Designing a minibinder for a DUF1667 protein

The target is a DUF1667 domain-containing protein from Thermoplasmata, possibly just one domain of it. The site spans strands, loops and a neighboring helix, mixing hydrophobic and positively charged side chains.

Target sequence: MMLRGKMKIYKTCIQCPLGCRIVVKKEGKKILEIKGNDCTIGERYVIQEITNPERVITTTVFVKGGEIPLLPVRSEKPIPKNLVKEAIKELSTIVLNAPIKCGEVVYKNIAGTGINIISCRDLHKYHST

Starting binder: GPPYEFTEEEIAEIRKAARELLKKGENLVYIEIGDIEVTVRVYRQKGKDPIAAVYAYANGNELEPTPQIMEIN

Predicted structure:
């Protein structure tokens, strides 16, 4: 018998300019009540965030031979939040070679998700003449 | 647009995480600080103090498209 597990959490919806402060009552992953949203978009946002949060990974990767040694990168699609630490660990170990073009896939299948990591900018070769 | 402005408390937590990375010989970590989430990359510079490159999320959305650079010390 489960005695309790009810809690309130607060989320600010950023799906529209209203910025609704949404209060959620839940028991484990079961959502009991949602208040403070002005539209169904805020409700869906909160349900997604509580039950299956996802993140677009944004970070850096080391680069050799470039004008600067770090390249901003992002995932092509959101990945499950619970895989972000694993994904960050994978990206901590790679070193790319310049040049790199914006939008180029620089790492495939992050954290086993089938989702690729792409470059957020052009990175040119270092010229040492 | 202008970079997200971290609070003094957020900066302190980021710098703490960056120092722990340097102590452990690691270079990248994901952490949660209150309502924000950050990735912190430390980069060692030849003949210079190391720096941190930081991305942040608020409410599940990225705050800036480029990393914010800060000194660790």
């Amino acid at each position: 018998m489960m005695l309790r597990g009810k809690m309130k959490i607060y989320k600010t919806c950023i799906q529209c300019p209203l910025g609704c402060r949404i209060v959620v009552k839940k028991e484990g992953k079961k959502i009991l009540e949602i208040k403070g949203n002005d539209c169904t978009i805020g409700e869906r946002y909160v349900i997604q965030e509580i039950t299956n949060p996802e993140r677009v990974i944004t970070t850096t990767v080391f680069v050799k031979g470039g004008e600067i040694p770090l390249l901003p990168v992002r995932s092509e699609k959101p990945i499950p939040k619970n895989l972000v630490k694993e994904a960050i660990k994978e990206l901590s170990t790679i070193v790319l070679n310049a040049p790199i073009k914006c939008g180029e896939v620089v790492y495939k299948n992050i954290a086993g998700t089938g989702i690729n990591i792409i470059s957020c900018r052009d990175l040119h070769k270092y010229h040492s003449t | 647009g202008p970079p997200y402005e971290f609070t003094e408390e957020e900066i302190a937590e980021i710098r703490k995480a960056a120092r722990e990375l340097l102590k452990k010989g690691e270079n990248l970590v994901y952490i949660e600080i209150g309502d924000i989430e950050v990735t912190v990359r430390v980069y060692r510079q030849k003949g210079k103090d190391p720096i941190a490159a930081v991305y942040a999320y608020a409410n599940g959305n990225e705050l800036e498209p480029t990393p914010q650079i800060m000194e660790i010390n």

Nothing here is measured in a laboratory: both the structures and the outcomes are computed. Each round mutates the reference, the best design so far, and is compared with it. Residues belong to the binder unless identified as the target's.

1. Problem: What does Val42Ala/Tyr43Arg do in the second strand? Solution: The variant ranks far lower and cannot be placed reliably. Val42 only grazes target Phe62, whereas Tyr43 rests against target Phe62 and Pro69. Arginine may suit this nonpolar patch poorly, though alanine could also weaken the strand.

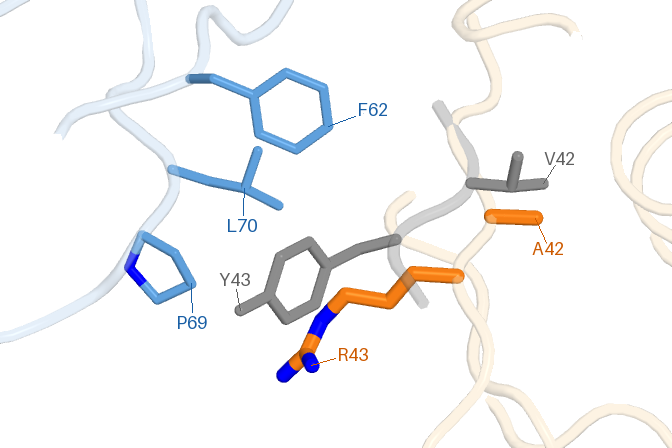
Val42Ala/Tyr43Arg, with old side chains in gray, new ones in orange, and target Phe62, Pro69 and Leu70 in blue. Here and below, any dashes link polar atoms that lie close in one sampled model; some don't hold up in repeat predictions, and the text doesn't count them.

2. Problem: How does the loop pair Leu63Ile/Thr66Asp fare? Solution: It is predicted to boost binding and becomes the reference. Neither original residue steadily touches the target. Ile63 now meets target Val56, Thr58 and Arg74, while Asp66 forms a salt bridge with target Arg121. Packing, charge pairing or both may help.

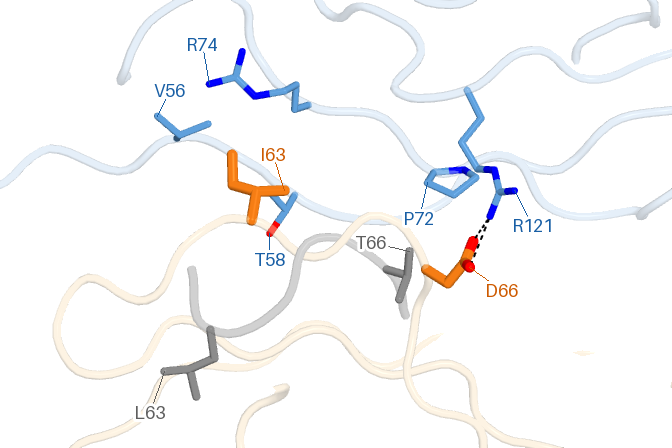
Leu63Ile/Thr66Asp near target Val56, Thr58, Arg74 and Arg121, with the old binder overlaid on the new pose.

3. Problem: What follows from Leu28Asn/Glu32Tyr in the first strand? Solution: This is a much poorer predicted binder, with no dependable pose. Leu28 lies against target Ile88 and Ser92, and Glu32 pairs with target Lys81. The mutations remove hydrophobic surface and complementary charge together, so either could be responsible.

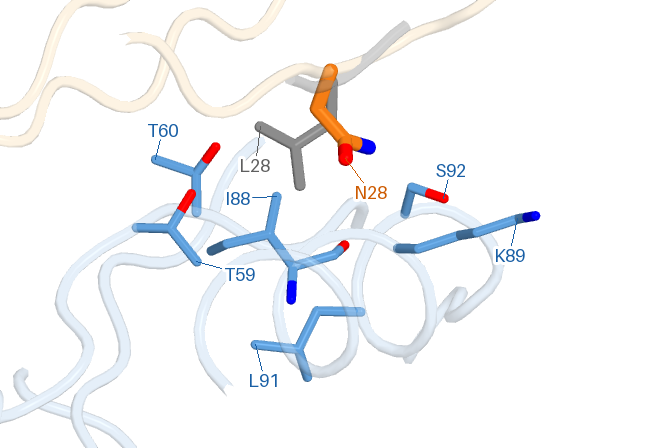
Leu28Asn overlaid on the earlier pose, near target Ile88, Leu91 and Ser92.

4. Problem: How do the loop mutations Asn27His/Pro65Trp compare? Solution: They rank lower. His27 keeps asparagine's contact with target Phe62. Pro65 skims target Pro72 and Arg121, while the larger tryptophan reaches target Arg74 and Cys120. Ile63 loses target Thr58, but these mixed changes offer no clear explanation.

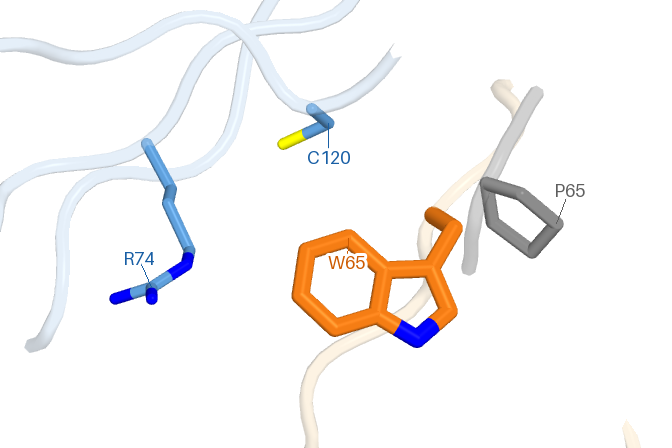
Pro65Trp beside target Arg74 and Cys120.

5. Problem: What is the effect of Leu28Val/Tyr30Phe? Solution: The variant is expected to be a far weaker binder, and its placement is uncertain. Both first-strand residues face the target helix, with Tyr30 covering target Val84, Lys85 and Ile88. Both replacements are hydrophobic, so leucine's reach or tyrosine's hydroxyl may matter.

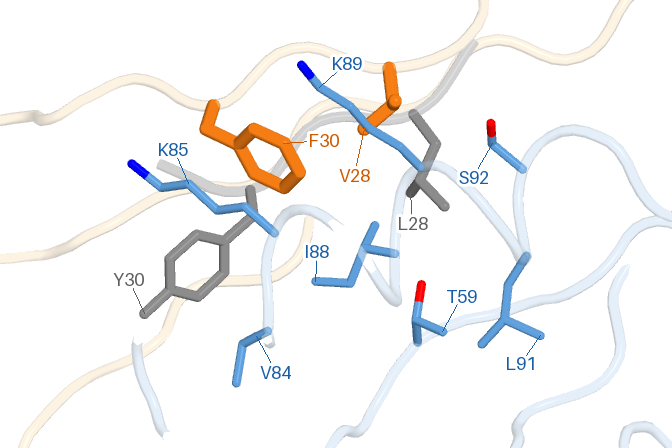
Leu28Val/Tyr30Phe near target Val84, Lys85, Ile88 and Ser92.

6. Problem: What happens with Glu37Asp/Pro67Leu? Solution: It is computed to be strongly unfavorable. Second-strand Glu37 bridges target Arg55 and Lys81; the shorter aspartate keeps only the arginine. Loop residue Leu67 retains proline's contact with target Thr60 and adds target Pro72, but Ile63 loses target Val56 and Thr58. Lost charge pairing or a disturbed loop may be the cause.

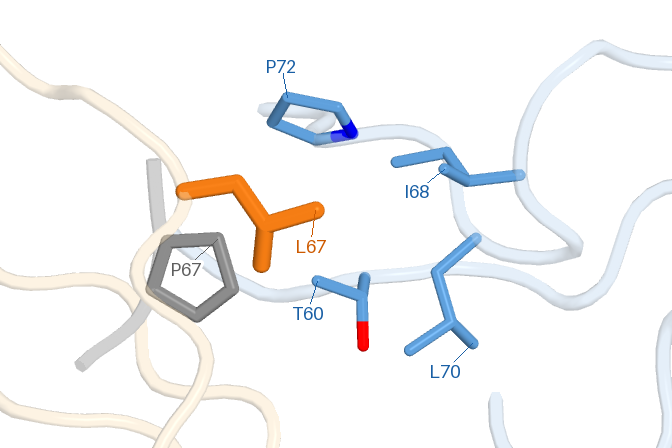
Pro67Leu beside target Thr60 and Pro72.

7. Problem: Where does Asn27Phe/Tyr30Lys rank? Solution: It ranks much lower, without a trustworthy pose. Asn27 normally touches target Phe62. Lysine at position 30 replaces an aromatic ring with positive charge near target Lys85, a plausible mismatch, although Phe27 may contribute.

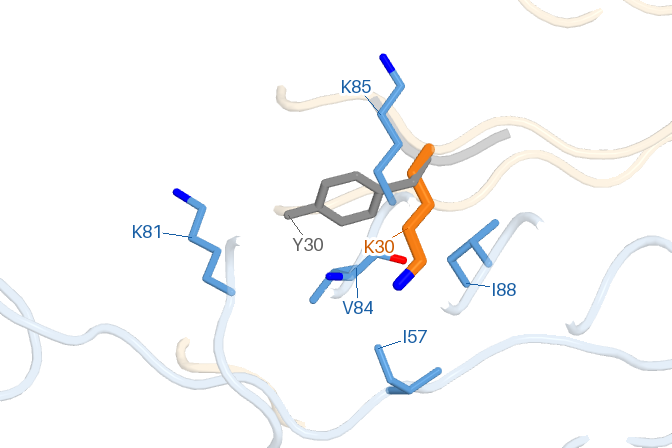
Tyr30Lys overlaid on the earlier pose, near target Val84, Lys85 and Ile88.

8. Problem: What does Tyr43Leu/Asp66Thr do? Solution: It is predicted to diminish binding. Leu43 keeps target Pro69 but loses target Phe62, and neutral Thr66 gives up the bridge to target Arg121. Both aromatic contact and charge pairing may be missed.

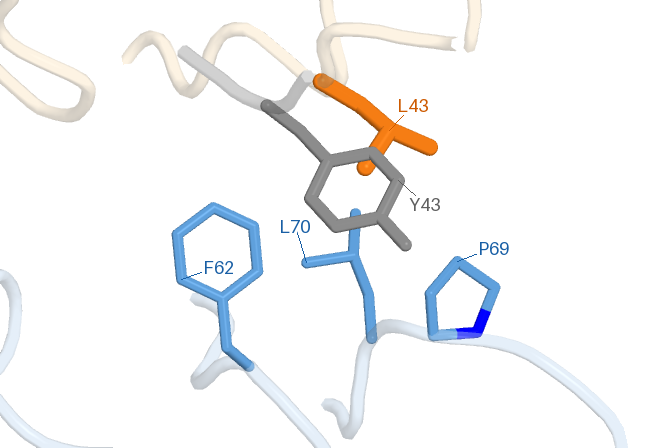
Tyr43Leu beside target Phe62, Pro69 and Leu70.

9. Problem: How does Tyr30Asn/Ile63Met fare? Solution: It is a far poorer predicted binder, with no settled placement. Small, polar asparagine probably cannot cover the target helix as tyrosine does, and flexible methionine may fit differently from branched isoleucine around target Val56.

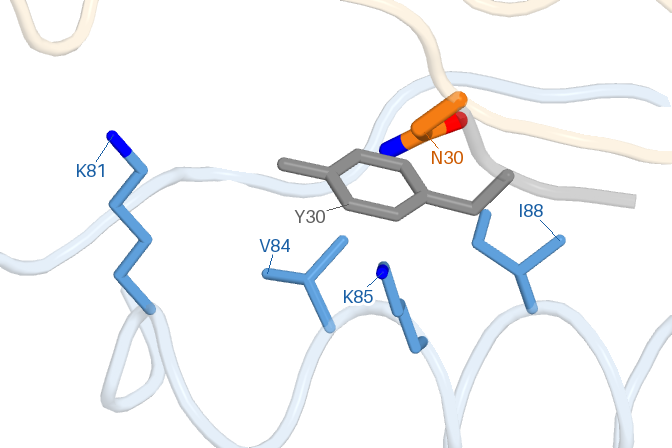
Tyr30Asn near target Val84, Lys85 and Ile88.

10. Problem: What comes of Leu28Tyr/Asp66Leu? Solution: The pair is computed to be highly unfavorable, leaving the pose unresolved. Tyrosine may crowd leucine's space beside target Ile88 and Ser92, while Leu66 has no charge to offer target Arg121.

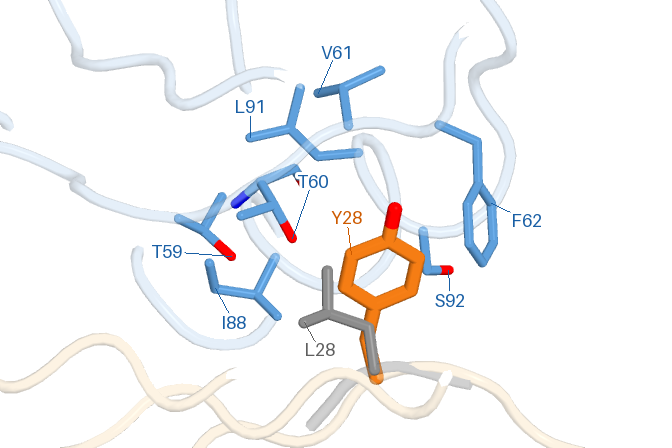
Leu28Tyr overlaid on the earlier pose, near target Thr59, Ile88 and Ser92.

11. Problem: How does Lys23Glu/Pro67Glu compare? Solution: It ranks lower. Position 23, in the binder's helix, has no lasting target contact either way. Pro67 sits against target Thr60, whereas glutamate only brushes target Thr60 and Leu70. Ile63 loses target Val56 and Thr58, as in round 6, suggesting that rigid proline helps shape this loop.

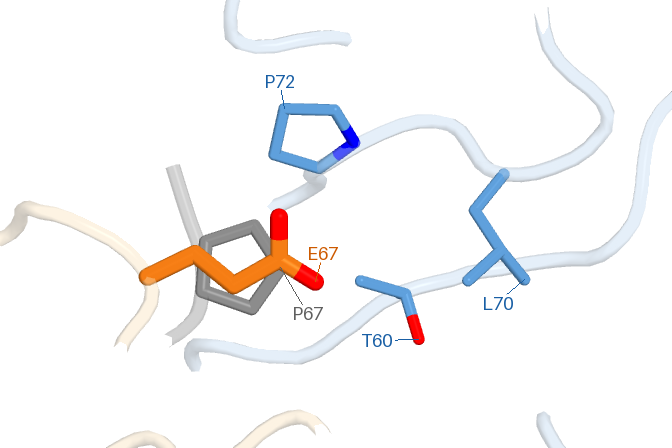
Pro67Glu near target Thr60, Leu70 and Pro72.

12. Problem: What is the effect of Tyr43Asn/Asp66Ser? Solution: A weaker binder is expected. Asn43 loses target Phe62 and Pro69, merely grazing target Leu70, and Ser66 drops the bridge to target Arg121. The binder also shifts, and Thr39 loses its hydrogen bond to the backbone of target Thr58. As in round 8, the two positions' effects cannot be separated.

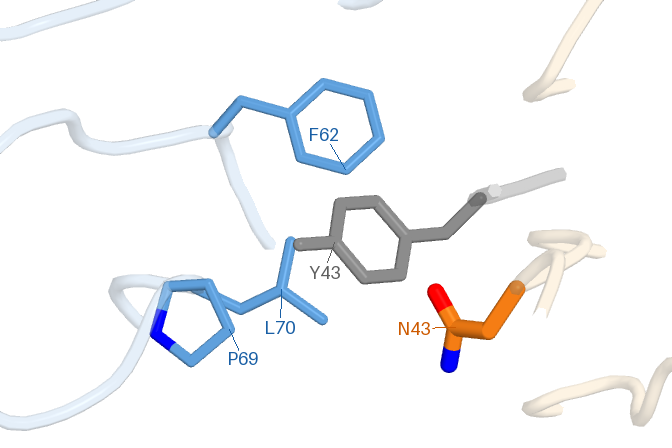
Tyr43Asn near target Phe62, Pro69 and Leu70.

13. Problem: What happens with Pro65Glu/Asp66Glu? Solution: This is a better predicted binder and becomes the reference. Glu65, like proline, only skims target Pro72, while Glu66 preserves the bridge to target Arg121. Elsewhere, Glu37 gains packing with target Lys81, and Tyr43 with target Leu70. More negative charge or longer reach may suit this basic region, but the contacts leave the cause open.

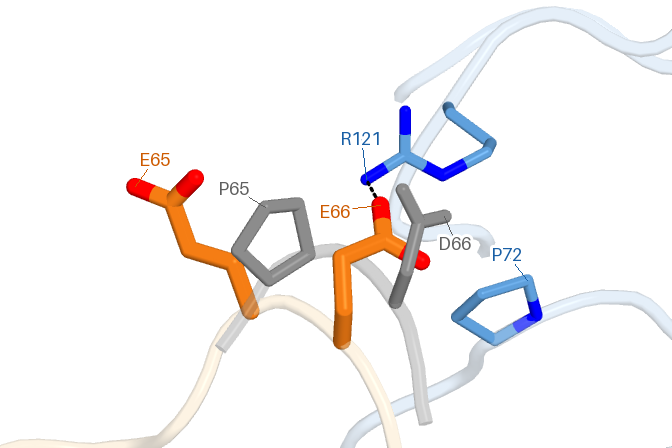
Pro65Glu/Asp66Glu near target Pro72 and Arg121.

14. Problem: Where does Glu64Asp/Glu66Asp rank? Solution: It ranks lower. Loop position 64 has no steady partner before or after, while position 66 loses target Arg121. Charge is unchanged, so geometry may matter, though Asp66 does make that bridge in other designs.

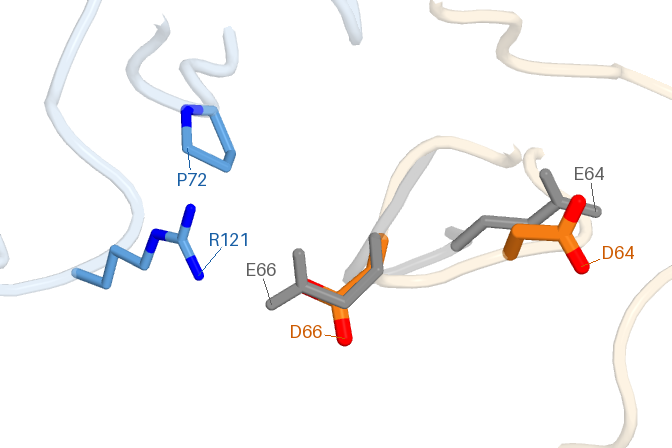
Glu64Asp/Glu66Asp near target Pro72 and Arg121.

15. Problem: What does Asn61Val/Glu66Asp do? Solution: It is predicted to diminish binding. Loop residue Asn61 has no steady contact in the reference; valine meets target Ile14, and Asp66 keeps the bridge to target Arg121. However, Tyr57 loses packing with target Ile57 and Thr58, which may outweigh the added hydrophobic contact.

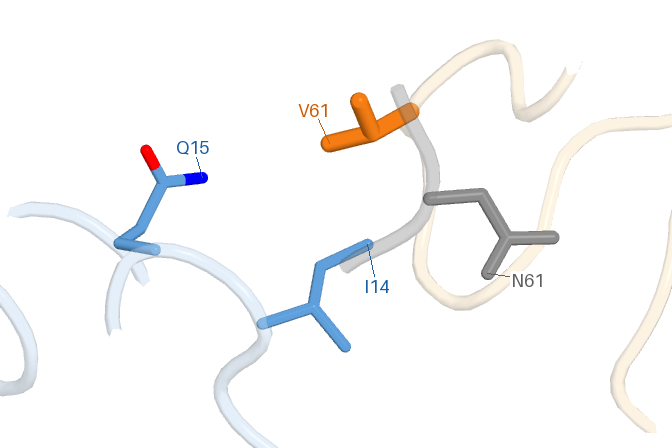
Asn61Val near target Ile14 and Gln15, with the old binder overlaid on the new pose.

16. Problem: How does Val54Thr/Asn61Val fare? Solution: It is computed to be unfavorable. Third-strand position 54 has no steady target contact either way, and Val61 again reaches target Ile14. Despite other gains, Tyr57 again loses packing with target Thr58, as does Glu37 with target Lys81. Valine may displace useful contacts, but it is never tested alone.

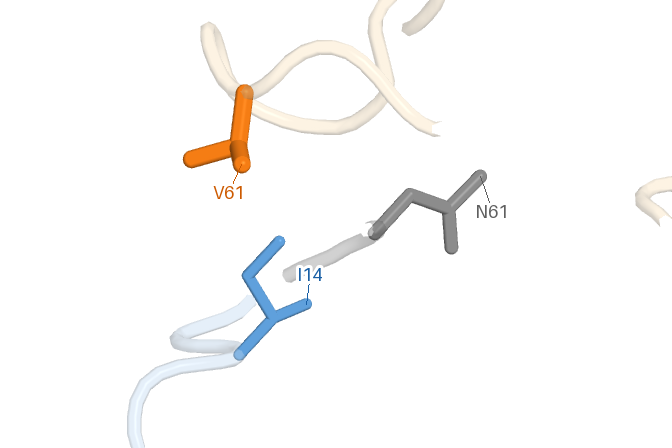
Asn61Val near target Ile14, with the old binder overlaid on the new pose.

17. Problem: What follows from Leu28His/Tyr57Leu? Solution: The variant is expected to be a stronger binder and becomes the reference. His28 keeps leucine's packing with target Ile88 and Ser92 and extends it to target Thr59 and Leu91. It also hydrogen-bonds to the target's Thr59, Ser92 and Ile88 backbone. Loop residue Leu57 still touches target Arg55 and Thr58 but lacks tyrosine's hydrogen bonds. Histidine's polar ring plausibly suits this partly polar pocket, though neither mutation is isolated.

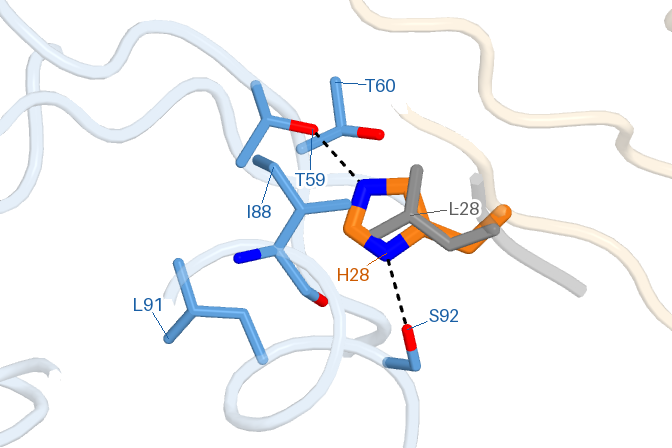
Leu28His among target Thr59, Ile88, Leu91 and Ser92.

18. Problem: How does Tyr55Ala/Ile63Val compare? Solution: It ranks far lower, and no reliable complex emerges. Third-strand Tyr55 lies across target Thr58 and Thr59, and Ile63 touches target Val56. Shrinking both side chains probably removes needed packing along the target strand.

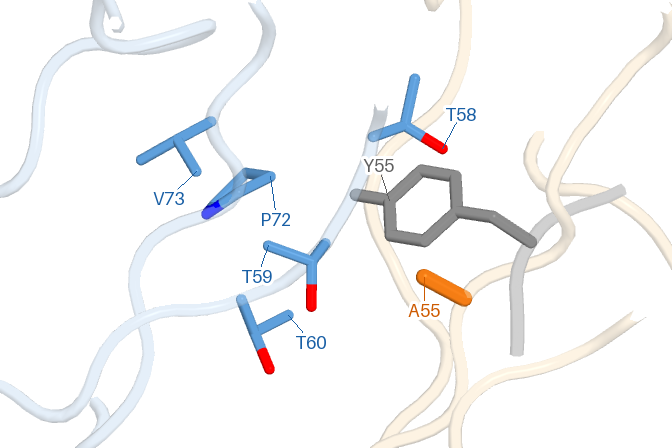
Tyr55Ala near target Thr58, Thr59 and Thr60.

The best design is the reference from round 17, a far better predicted binder than the start, with a confidently modelled interface. It carries Leu28His/Tyr57Leu/Leu63Ile/Pro65Glu/Thr66Glu.

Final binder: GPPYEFTEEEIAEIRKAARELLKKGENHVYIEIGDIEVTVRVYRQKGKDPIAAVYALANGNEIEEEPQIMEIN

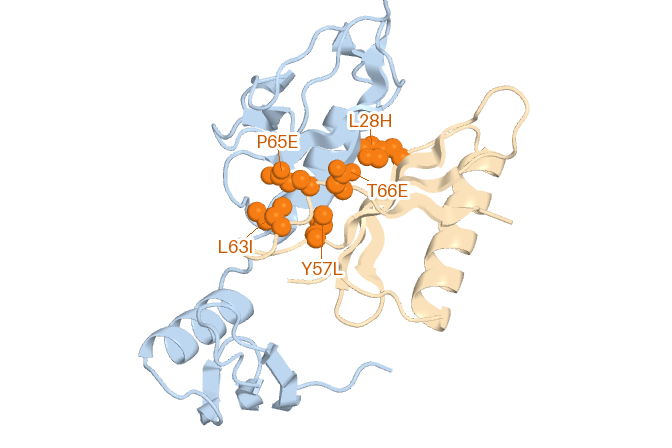
The final complex, with the target in pale blue, the binder in pale orange and side chains that differ from the start as orange spheres.

Because every round pairs two mutations, preferences at single positions are inferences. Against the target helix, the predictions favor histidine at 28, combining packing with hydrogen bonds, and tyrosine at 30. Along the target strand, they favor aromatic Tyr43 by target Phe62 and Tyr55 over target Thr58 and Thr59, while Thr39 and Arg41 hydrogen-bond to the target backbone. In the binder's loop, they favor branched, hydrophobic Ile63 and rigid Pro67.

Around this core, the predictions favor glutamates facing positive charges: Glu32 and Glu37 by target Lys81, Glu37 also by target Arg55, Glu65 by target Arg74 and Glu66 by target Arg121. They argue against replacing the tyrosines at 30, 43 and 55, placing asparagine, valine or tyrosine at 28, introducing valine at 61, and removing the negative charge at 32 or 66.